How does a protein take hold of a surface that is partly oily and partly charged? That is the problem posed by this site on NAD(P)H azoreductase from Amycolatopsis sp. CA-230715, whose helices and loops mix alanines, branched and aromatic side chains, and charges of both signs. Every structure and binding effect described here is computed, and none has been measured.

Target sequence: MRPGAFAYNTIRLWGETIRRESVVRSPYGDARIAPMHEADIAAVAVTALLDDGHAGAKYVLTGPESLSQREQVEIIGKATGRTIRFEELTEEQAERDGVPTMPLDYLRSAVGAPAEILPTIAEVTGRPARTFAEWAEDHAGDFR

Starting nanobody: EVQLVESGGGLVQAGGSLRLSCVASGIDFGDGLNAWYRQPPGNERDWVATIIFEFTYYADSVKGRFTVSRDNAKNTLYLQMNSLEPEDTATYYCWDFSENIWGQGTLVTVSS

The predicted pose of the binder on its target:
């Protein structure tokens, strides 16, 4: 699995500063990823393993939306009823201040183009992949 | 190389409990997706329980009786099985999604 693809990582990266200060501080606010709901990943695992014809295959999964880090913060704000500021940092500021981030090389490479969207979750499970807004509603309490 | 090793199986009376362990080497479980499956004698492999991050999911047949957990300091996945029934008799397998690998299995036999 690729780093930063899980929507749940936003709690680990941003949860404390959102709860304490209603702010996210990160480099590369315009870096785009396709966050996945953990329930969809669990459903793929259950479904794929019942089909022994694909034993040994490694799945490449994405969420259903290409979202910047800024857009993810806005969606979390909407789910929690909070206005959350995004404060753009340089890499140097993030490193100096010990700010948790996704890998900097990954974020840097994710600026300037949409994140890849694959239909795999829907094809394997037979159901549309859950959106980040749906994930944020499910997890709103983790940011309060 | 990457390897998963299950242990803790055995013979137990109906109503009893067992705890299965799965130790990983060559990879770290971390917050990844791991699962337990079981294969009853002469039947297909069935899903039992999944853990990803701190979230757990269970097959209806085991919900409330089985608990999956993970101890990342020991790189070990656990399955606590309580209130065992004869239909829980199976070889239990540990699975890692990221490498799509299985352990060798550990046999659980539940007698009446």
């Amino acid at each position: 699995m690729r780093p930063g693809a899980f929507a749940y990582n936003t709690i680990r990266l941003w949860g404390e500063t959102i709860r304490r200060e209603s702010v996210v501080r990160s480099p590369y606010g315009d870096a785009r990823i396709a966050p996945m709901h953990e329930a969809d990943i669990a459903a793929v695992a259950v479904t794929a393993l019942l089909d022994d014809g694909h034993a040994g295959a490694k799945y490449v999964l994405t969420g259903p939306e290409s979202l910047s880090q800024r857009e993810q913060v806005e969606i979390i704000g909407k789910a929690t009823g909070r206005t959350i500021r995004f404060e753009e940092l340089t890499e140097e500021q993030a490193e100096r201040d010990g700010v948790p981030t996704m890998p900097l090389d990954y974020l840097r490479s994710a600026v300037g183009a949409p994140a890849e969207i694959l239909p795999t979750i829907a094809e394997v499970t037979g159901r549309p992949a859950r959106t980040f807004a749906e994930w944020a509603e499910d997890h709103a309490g983790d940011f309060r | 190389e990457v390897q998963l090793v299950e242990s803790g199986g055995g013979l137990v009376q109906a109503g009893g409990s067992l705890r299965l362990s799965c130790v990983a080497s060559g990879i770290d479980f971390g917050d990844g997706l791991n699962a337990w499956y079981r294969q009853p004698p002469g039947n297909e492999r069935d899903w039992v329980a999944t853990i990803i991050f701190e979230f757990t999911y269970y097959a209806d047949s085991v919900k409330g009786r089985f608990t999956v957990s993970r101890d990342n300091a020991k790189n070990t996945l656990y399955l606590q099985m309580n209130s065992l029934e004869p239909e829980d008799t199976a070889t239990y397998y540990c699975w890692d999604f990221s490498e799509n690998i299985w352990g060798q299995g550990t046999l659980v036999t539940v007698s009446s």

Numbering runs sequentially along each chain and follows no antibody scheme. Each design makes one edit to the parent sequence, the best so far. At the outset, the nanobody cannot be placed reliably on the target.

## Design 1: position 99

Is E to P at position 99 tolerated without loss of affinity?

Prediction: Yes, with affinity about unchanged. Proline removes a charge and restricts the backbone of the binder's CDR3 loop, but neither version docks convincingly. The parent sequence stays.

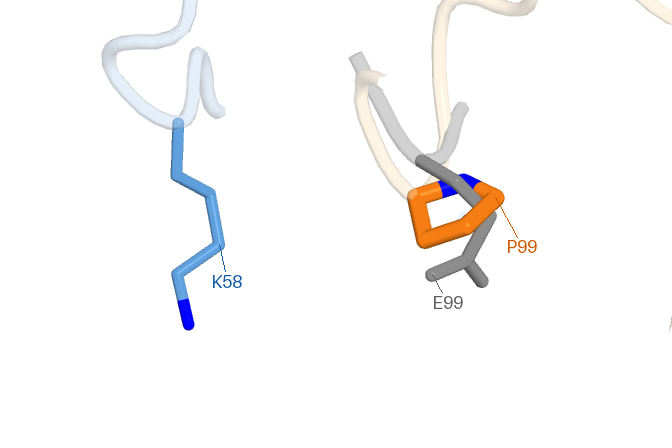
E to P at position 99 near target K58, with the old side chain gray, the new one orange and the target blue. In every panel, a dashed line is a polar contact in that particular model; the text goes by what most predictions agree on, which may be fewer bonds.

## Design 2: position 53

Suppose someone swaps in F to W at position 53. Is that an upgrade for binding?

Prediction: No, a downgrade. The edit enlarges an aromatic side chain in CDR2, but with both placements uncertain, contacts cannot explain the loss.

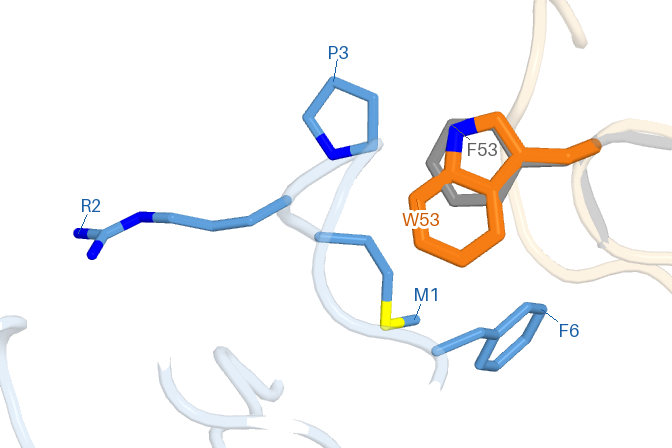
F to W at position 53 with target M1, R2, P3 and F6, the old binder overlaid on the new pose.

## Design 3: position 97

Weaker or stronger: the binder with F to V at position 97?

Prediction: Neither. Valine keeps this CDR3 position nonpolar while shrinking it. The binding mode remains unresolved, and the edit is left behind.

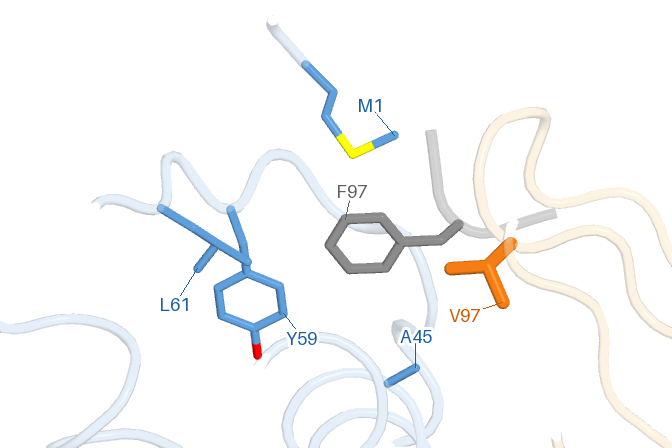
F to V at position 97 with target M1, A45, Y59 and L61.

## Design 4: position 55

What does F to Y at position 55 do to the strength of the complex?

Prediction: It weakens it. Tyrosine adds a hydroxyl to this CDR2 ring, and there is no dependable structure to show why that costs anything.

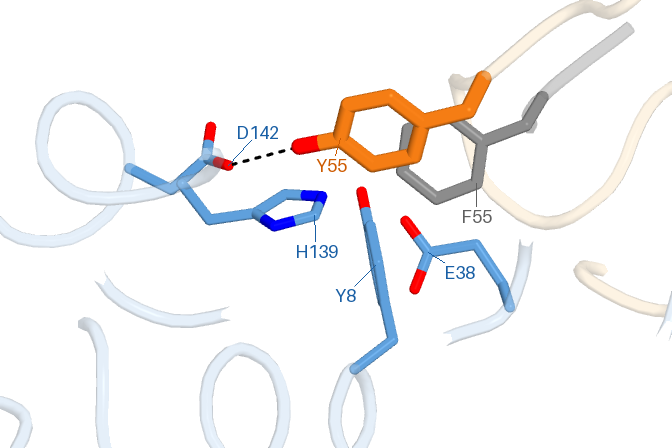
F to Y at position 55 with target Y8, E38, H139 and D142.

## Design 5: position 97

Can the binder take F to R at position 97 without losing affinity?

Prediction: No, affinity is lost. Docking is still uncertain, but since valine is tolerated here, the charge or length of arginine may be the trouble.

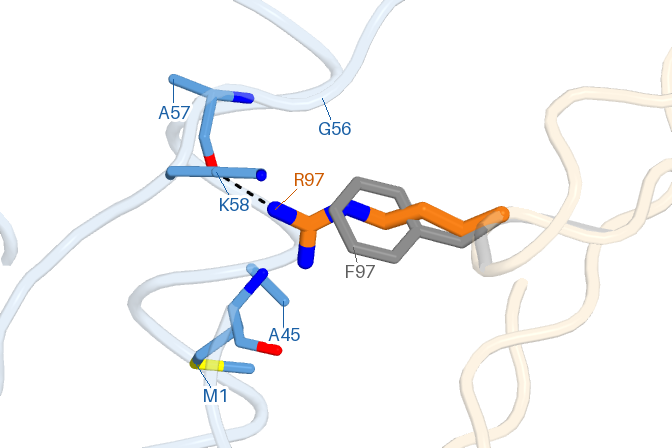
F to R at position 97 with target M1, A45 and K58, the old binder overlaid on the new pose.

## Design 6: position 55

Would F to W at position 55 be an upgrade for binding?

Prediction: No, a downgrade. Both larger aromatics fare worse than phenylalanine, which suggests limited room, although no trustworthy pose confirms it.

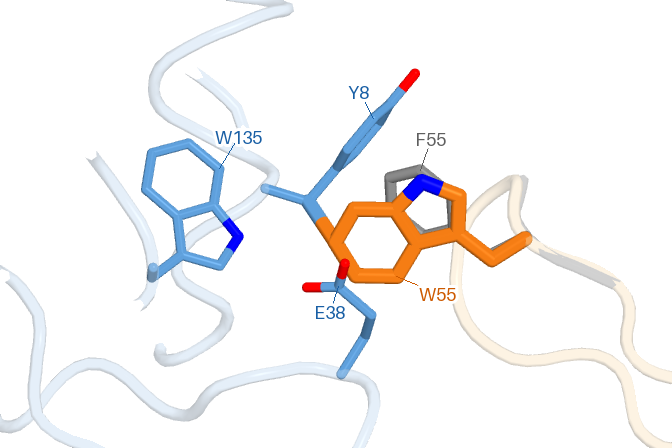
F to W at position 55 with target Y8, E38 and W135, the old binder overlaid on the new pose.

## Design 7: position 98

Does S to E at position 98 make a weaker or a stronger binder?

Prediction: Stronger. A credible pose now emerges, with the binder's E98 grazing target M1 and K58. Attraction between glutamate and lysine may help, though such light contact hardly explains the gain. This design becomes the parent sequence.

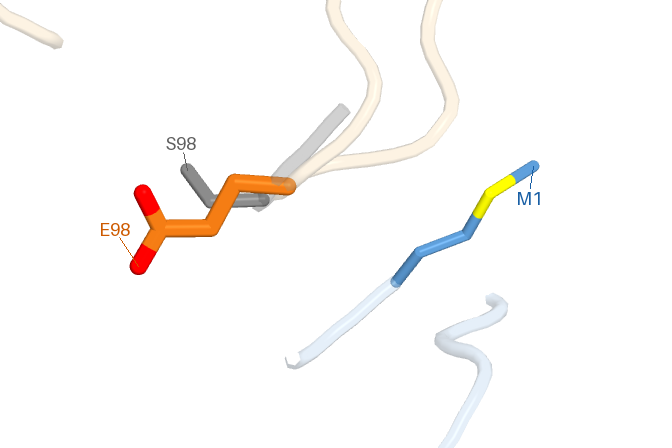
S to E at position 98 beside target M1.

## Design 8: position 97

How does F to L at position 97 affect the strength of the complex?

Prediction: Nothing notable happens. Phenylalanine rests against target M1 and L61, while leucine meets M1 and Y59. One hydrophobic side chain seems to stand in for another, and the parent sequence keeps F97.

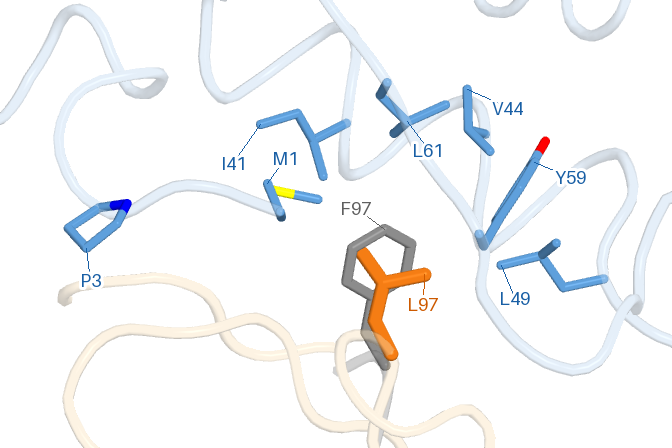
F to L at position 97 with target M1, Y59, L61 and nearby residues.

## Design 9: position 50

Is T to I at position 50 tolerated without loss of affinity?

Prediction: Yes, and affinity even improves greatly. In CDR2, threonine only brushes target A42, whereas isoleucine nestles against A42 and V46. Replacing a hydroxyl with hydrocarbon probably suits this nonpolar stretch of helix.

The binder's Y57, W95 and F97 also gain contact with target A39, A48 and A45 respectively, while its Y37 loses a hydrogen bond to the backbone of target A45. The edit joins E98 in the parent sequence.

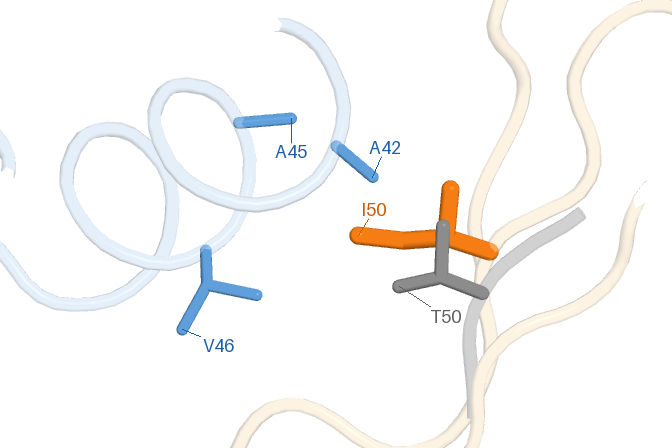
T to I at position 50 with target A42, A45 and V46.

## Design 10: position 55

Suppose F to V at position 55 goes in. Is binding upgraded?

Prediction: Yes, an upgrade. Valine keeps the ring's contacts with target Y8 and E38 but gives up H139. The binder's Y57 gains a hydrogen bond to the backbone of target A39, although its E54 loses a hydrogen bond and packing with target Y8, and its W95 leaves target A48. Less bulk may let CDR2 settle more comfortably. V55 is carried forward.

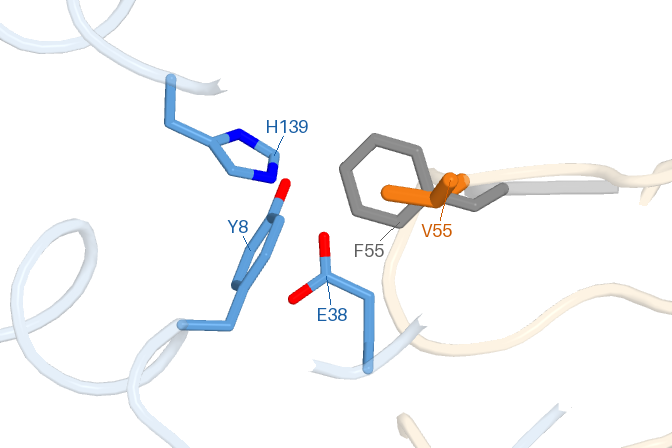
F to V at position 55 with target Y8, E38 and H139.

## Design 11: position 33

Weaker or stronger: the binder with L to D at position 33?

Prediction: Much weaker. This CDR1 leucine covers target I41, A42 and A45, and aspartate reaches only I41. The likely cost is twofold: lost packing, and a charge pulled from water with no partner to compensate.

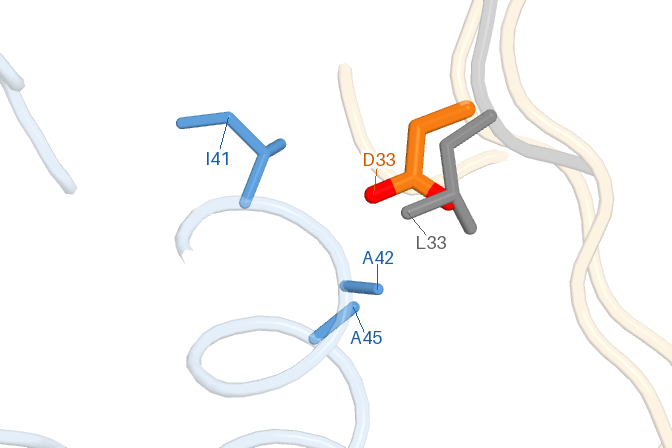
L to D at position 33 with target I41, A42 and A45.

## Design 12: position 53

What does F to Y at position 53 do to the strength of the complex?

Prediction: Nothing notable. Both rings lie against target F6 and Y8, and tyrosine also reaches R12. Elsewhere, binder R45 forms a salt bridge with target D52. Extra contacts need not bring a net gain, and F53 stays.

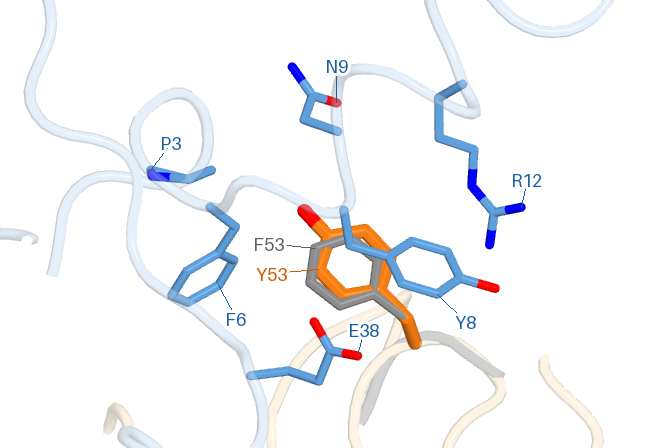
F to Y at position 53 with target F6, Y8, R12 and nearby residues.

## Design 13: position 55

Does affinity survive V to S at position 55?

Prediction: Yes, essentially unchanged. Serine loses valine's contact with target Y8 but stays against E38 and hydrogen bonds to it. The new bond plausibly offsets the lost packing. The parent sequence retains valine.

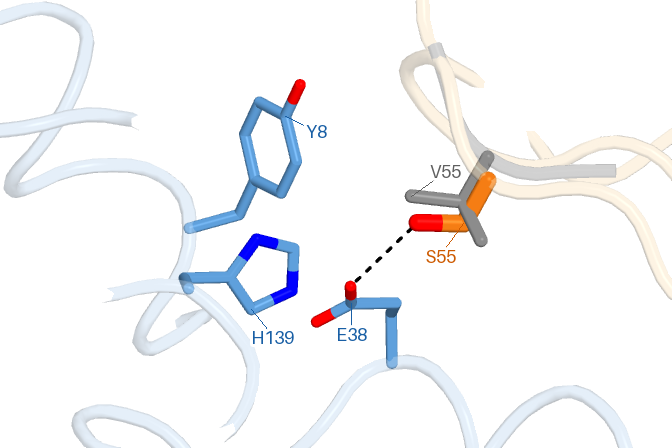
V to S at position 55 with target Y8, E38 and H139.

## Design 14: position 31

Suppose someone swaps in D to N at position 31. Is that an upgrade for binding?

Prediction: No, a downgrade. The CDR1 aspartate forms a salt bridge with target R12, which neutral asparagine merely skims. Binder Y37 gains a hydrogen bond to the backbone of target A45, and binder F53 and F97 reach target R12 and L61, but these apparently cannot replace the charge pair.

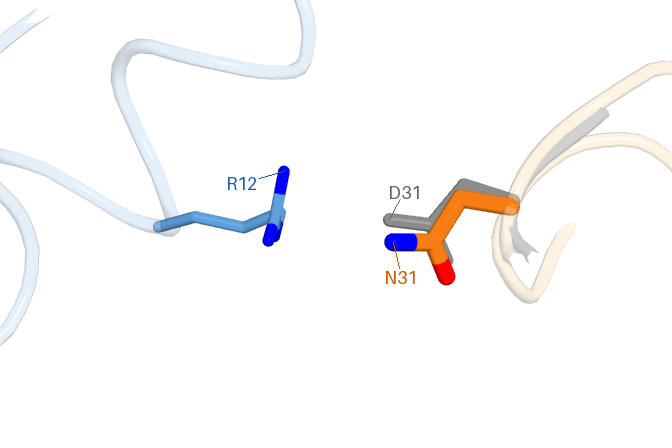
D to N at position 31 beside target R12.

## Design 15: position 57

Is the binder weaker or stronger with Y to V at position 57?

Prediction: Far weaker. The CDR2 tyrosine lies across target A39 and A42 and hydrogen bonds to the A39 backbone. With valine, the binder no longer docks reliably. Both the ring's reach and its hydroxyl disappear, so their contributions cannot be separated.

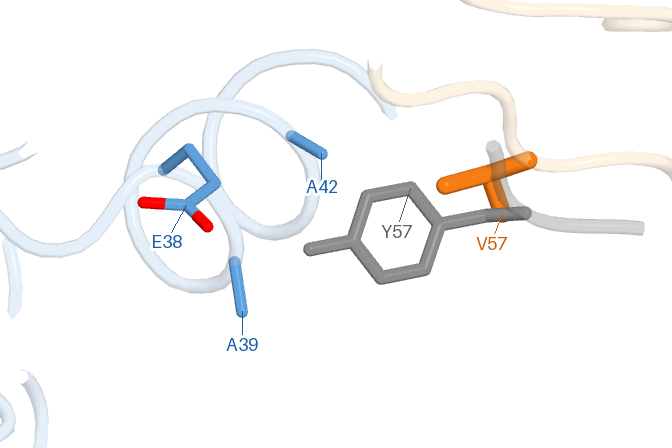
Y to V at position 57 with target E38, A39 and A42.

## Design 16: position 97

What becomes of the complex's strength with F to Q at position 97?

Prediction: It drops sharply. In this parent sequence, phenylalanine contacts target M1, V44 and A45, and glutamine keeps only M1. Taken with the earlier valine, leucine and arginine results, this suggests that nonpolar character matters more here than a ring.

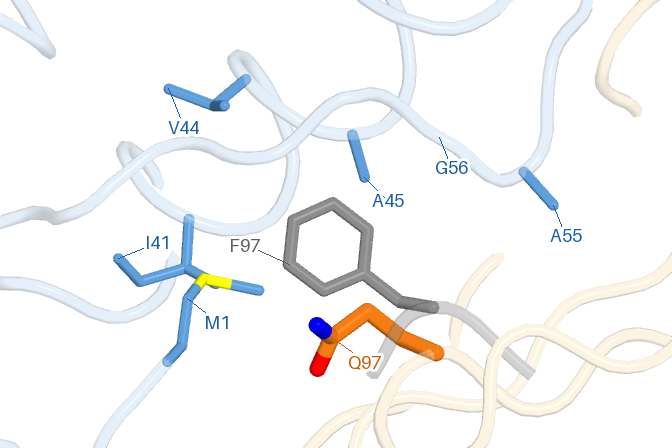
F to Q at position 97 with target M1, V44, A45 and nearby residues.

## Design 17: position 55

Is V to A at position 55 tolerated without loss of affinity?

Prediction: No, affinity is lost. Alanine leaves target Y8 and scarcely reaches E38, and binder Y57 loses its hydrogen bond to the backbone of target A39. Smallness alone seems insufficient, since alanine offers neither valine's packing nor serine's hydroxyl.

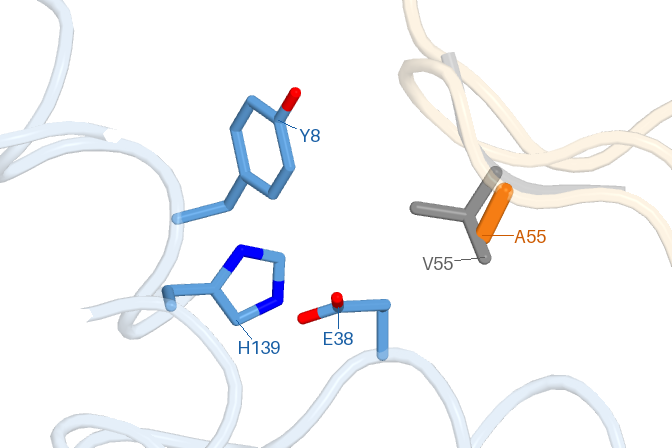
V to A at position 55 with target Y8, E38 and H139.

## Design 18: position 50

Would swapping in I to W at position 50 upgrade binding?

Prediction: No, a severe downgrade. Isoleucine sits against target A42, whereas tryptophan leaves the binder without a credible placement. The large, rigid indole probably cannot fit against the helix.

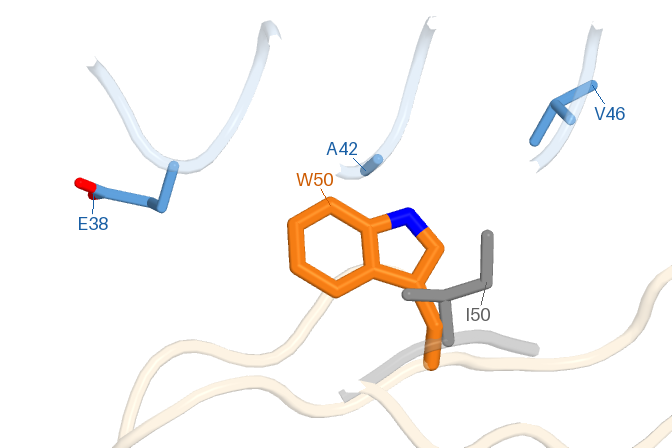
I to W at position 50 with target E38, A42 and V46.

## What the predictions favor

Design 10 is the best overall, combining S to E at position 98, T to I at position 50 and F to V at position 55. Its interface is modelled with confidence, and its predicted binding is far better than that of the starting nanobody.

Final sequence: EVQLVESGGGLVQAGGSLRLSCVASGIDFGDGLNAWYRQPPGNERDWVAIIIFEVTYYADSVKGRFTVSRDNAKNTLYLQMNSLEPEDTATYYCWDFEENIWGQGTLVTVSS

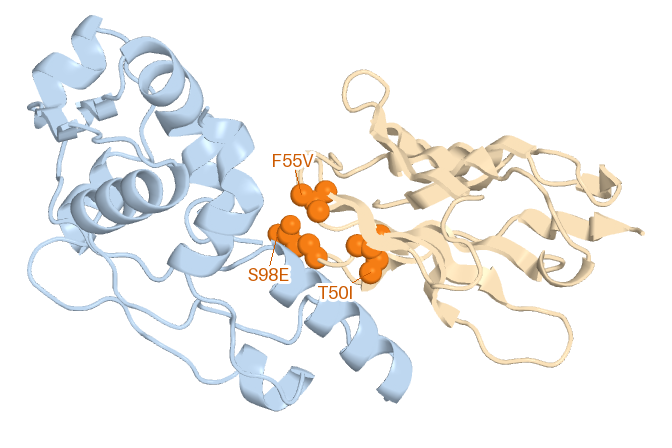
The whole final complex, with the target pale blue, the binder pale orange and the side chains that differ from the start as orange spheres.

The predictions favor a well-fitted nonpolar cover for the target helix around I41, A42, V44 and A45. The binder supplies it with leucine at 33, isoleucine at 50 and phenylalanine or leucine at 97, while its Y57 adds packing and a backbone hydrogen bond at target A39. Binder Y37, W47, W95 and W102 extend the cover over target V46 and L49, though no edit tests them.

Around that patch, the predictions favor aspartate at binder position 31 facing target R12, and glutamate at 98, which hydrogen bonds to the backbone of target M1 in the final model. Binder position 53 takes phenylalanine or tyrosine against target F6 and Y8. Position 55 suits a compact side chain that still engages target E38, such as valine or serine.

On the binder, the predictions argue against charged or strongly polar replacements at 33 and 97, threonine or tryptophan at 50, tryptophan at 53, and aromatics or alanine at 55. They also warn against removing the charge at 31 or trimming away the tyrosine at 57.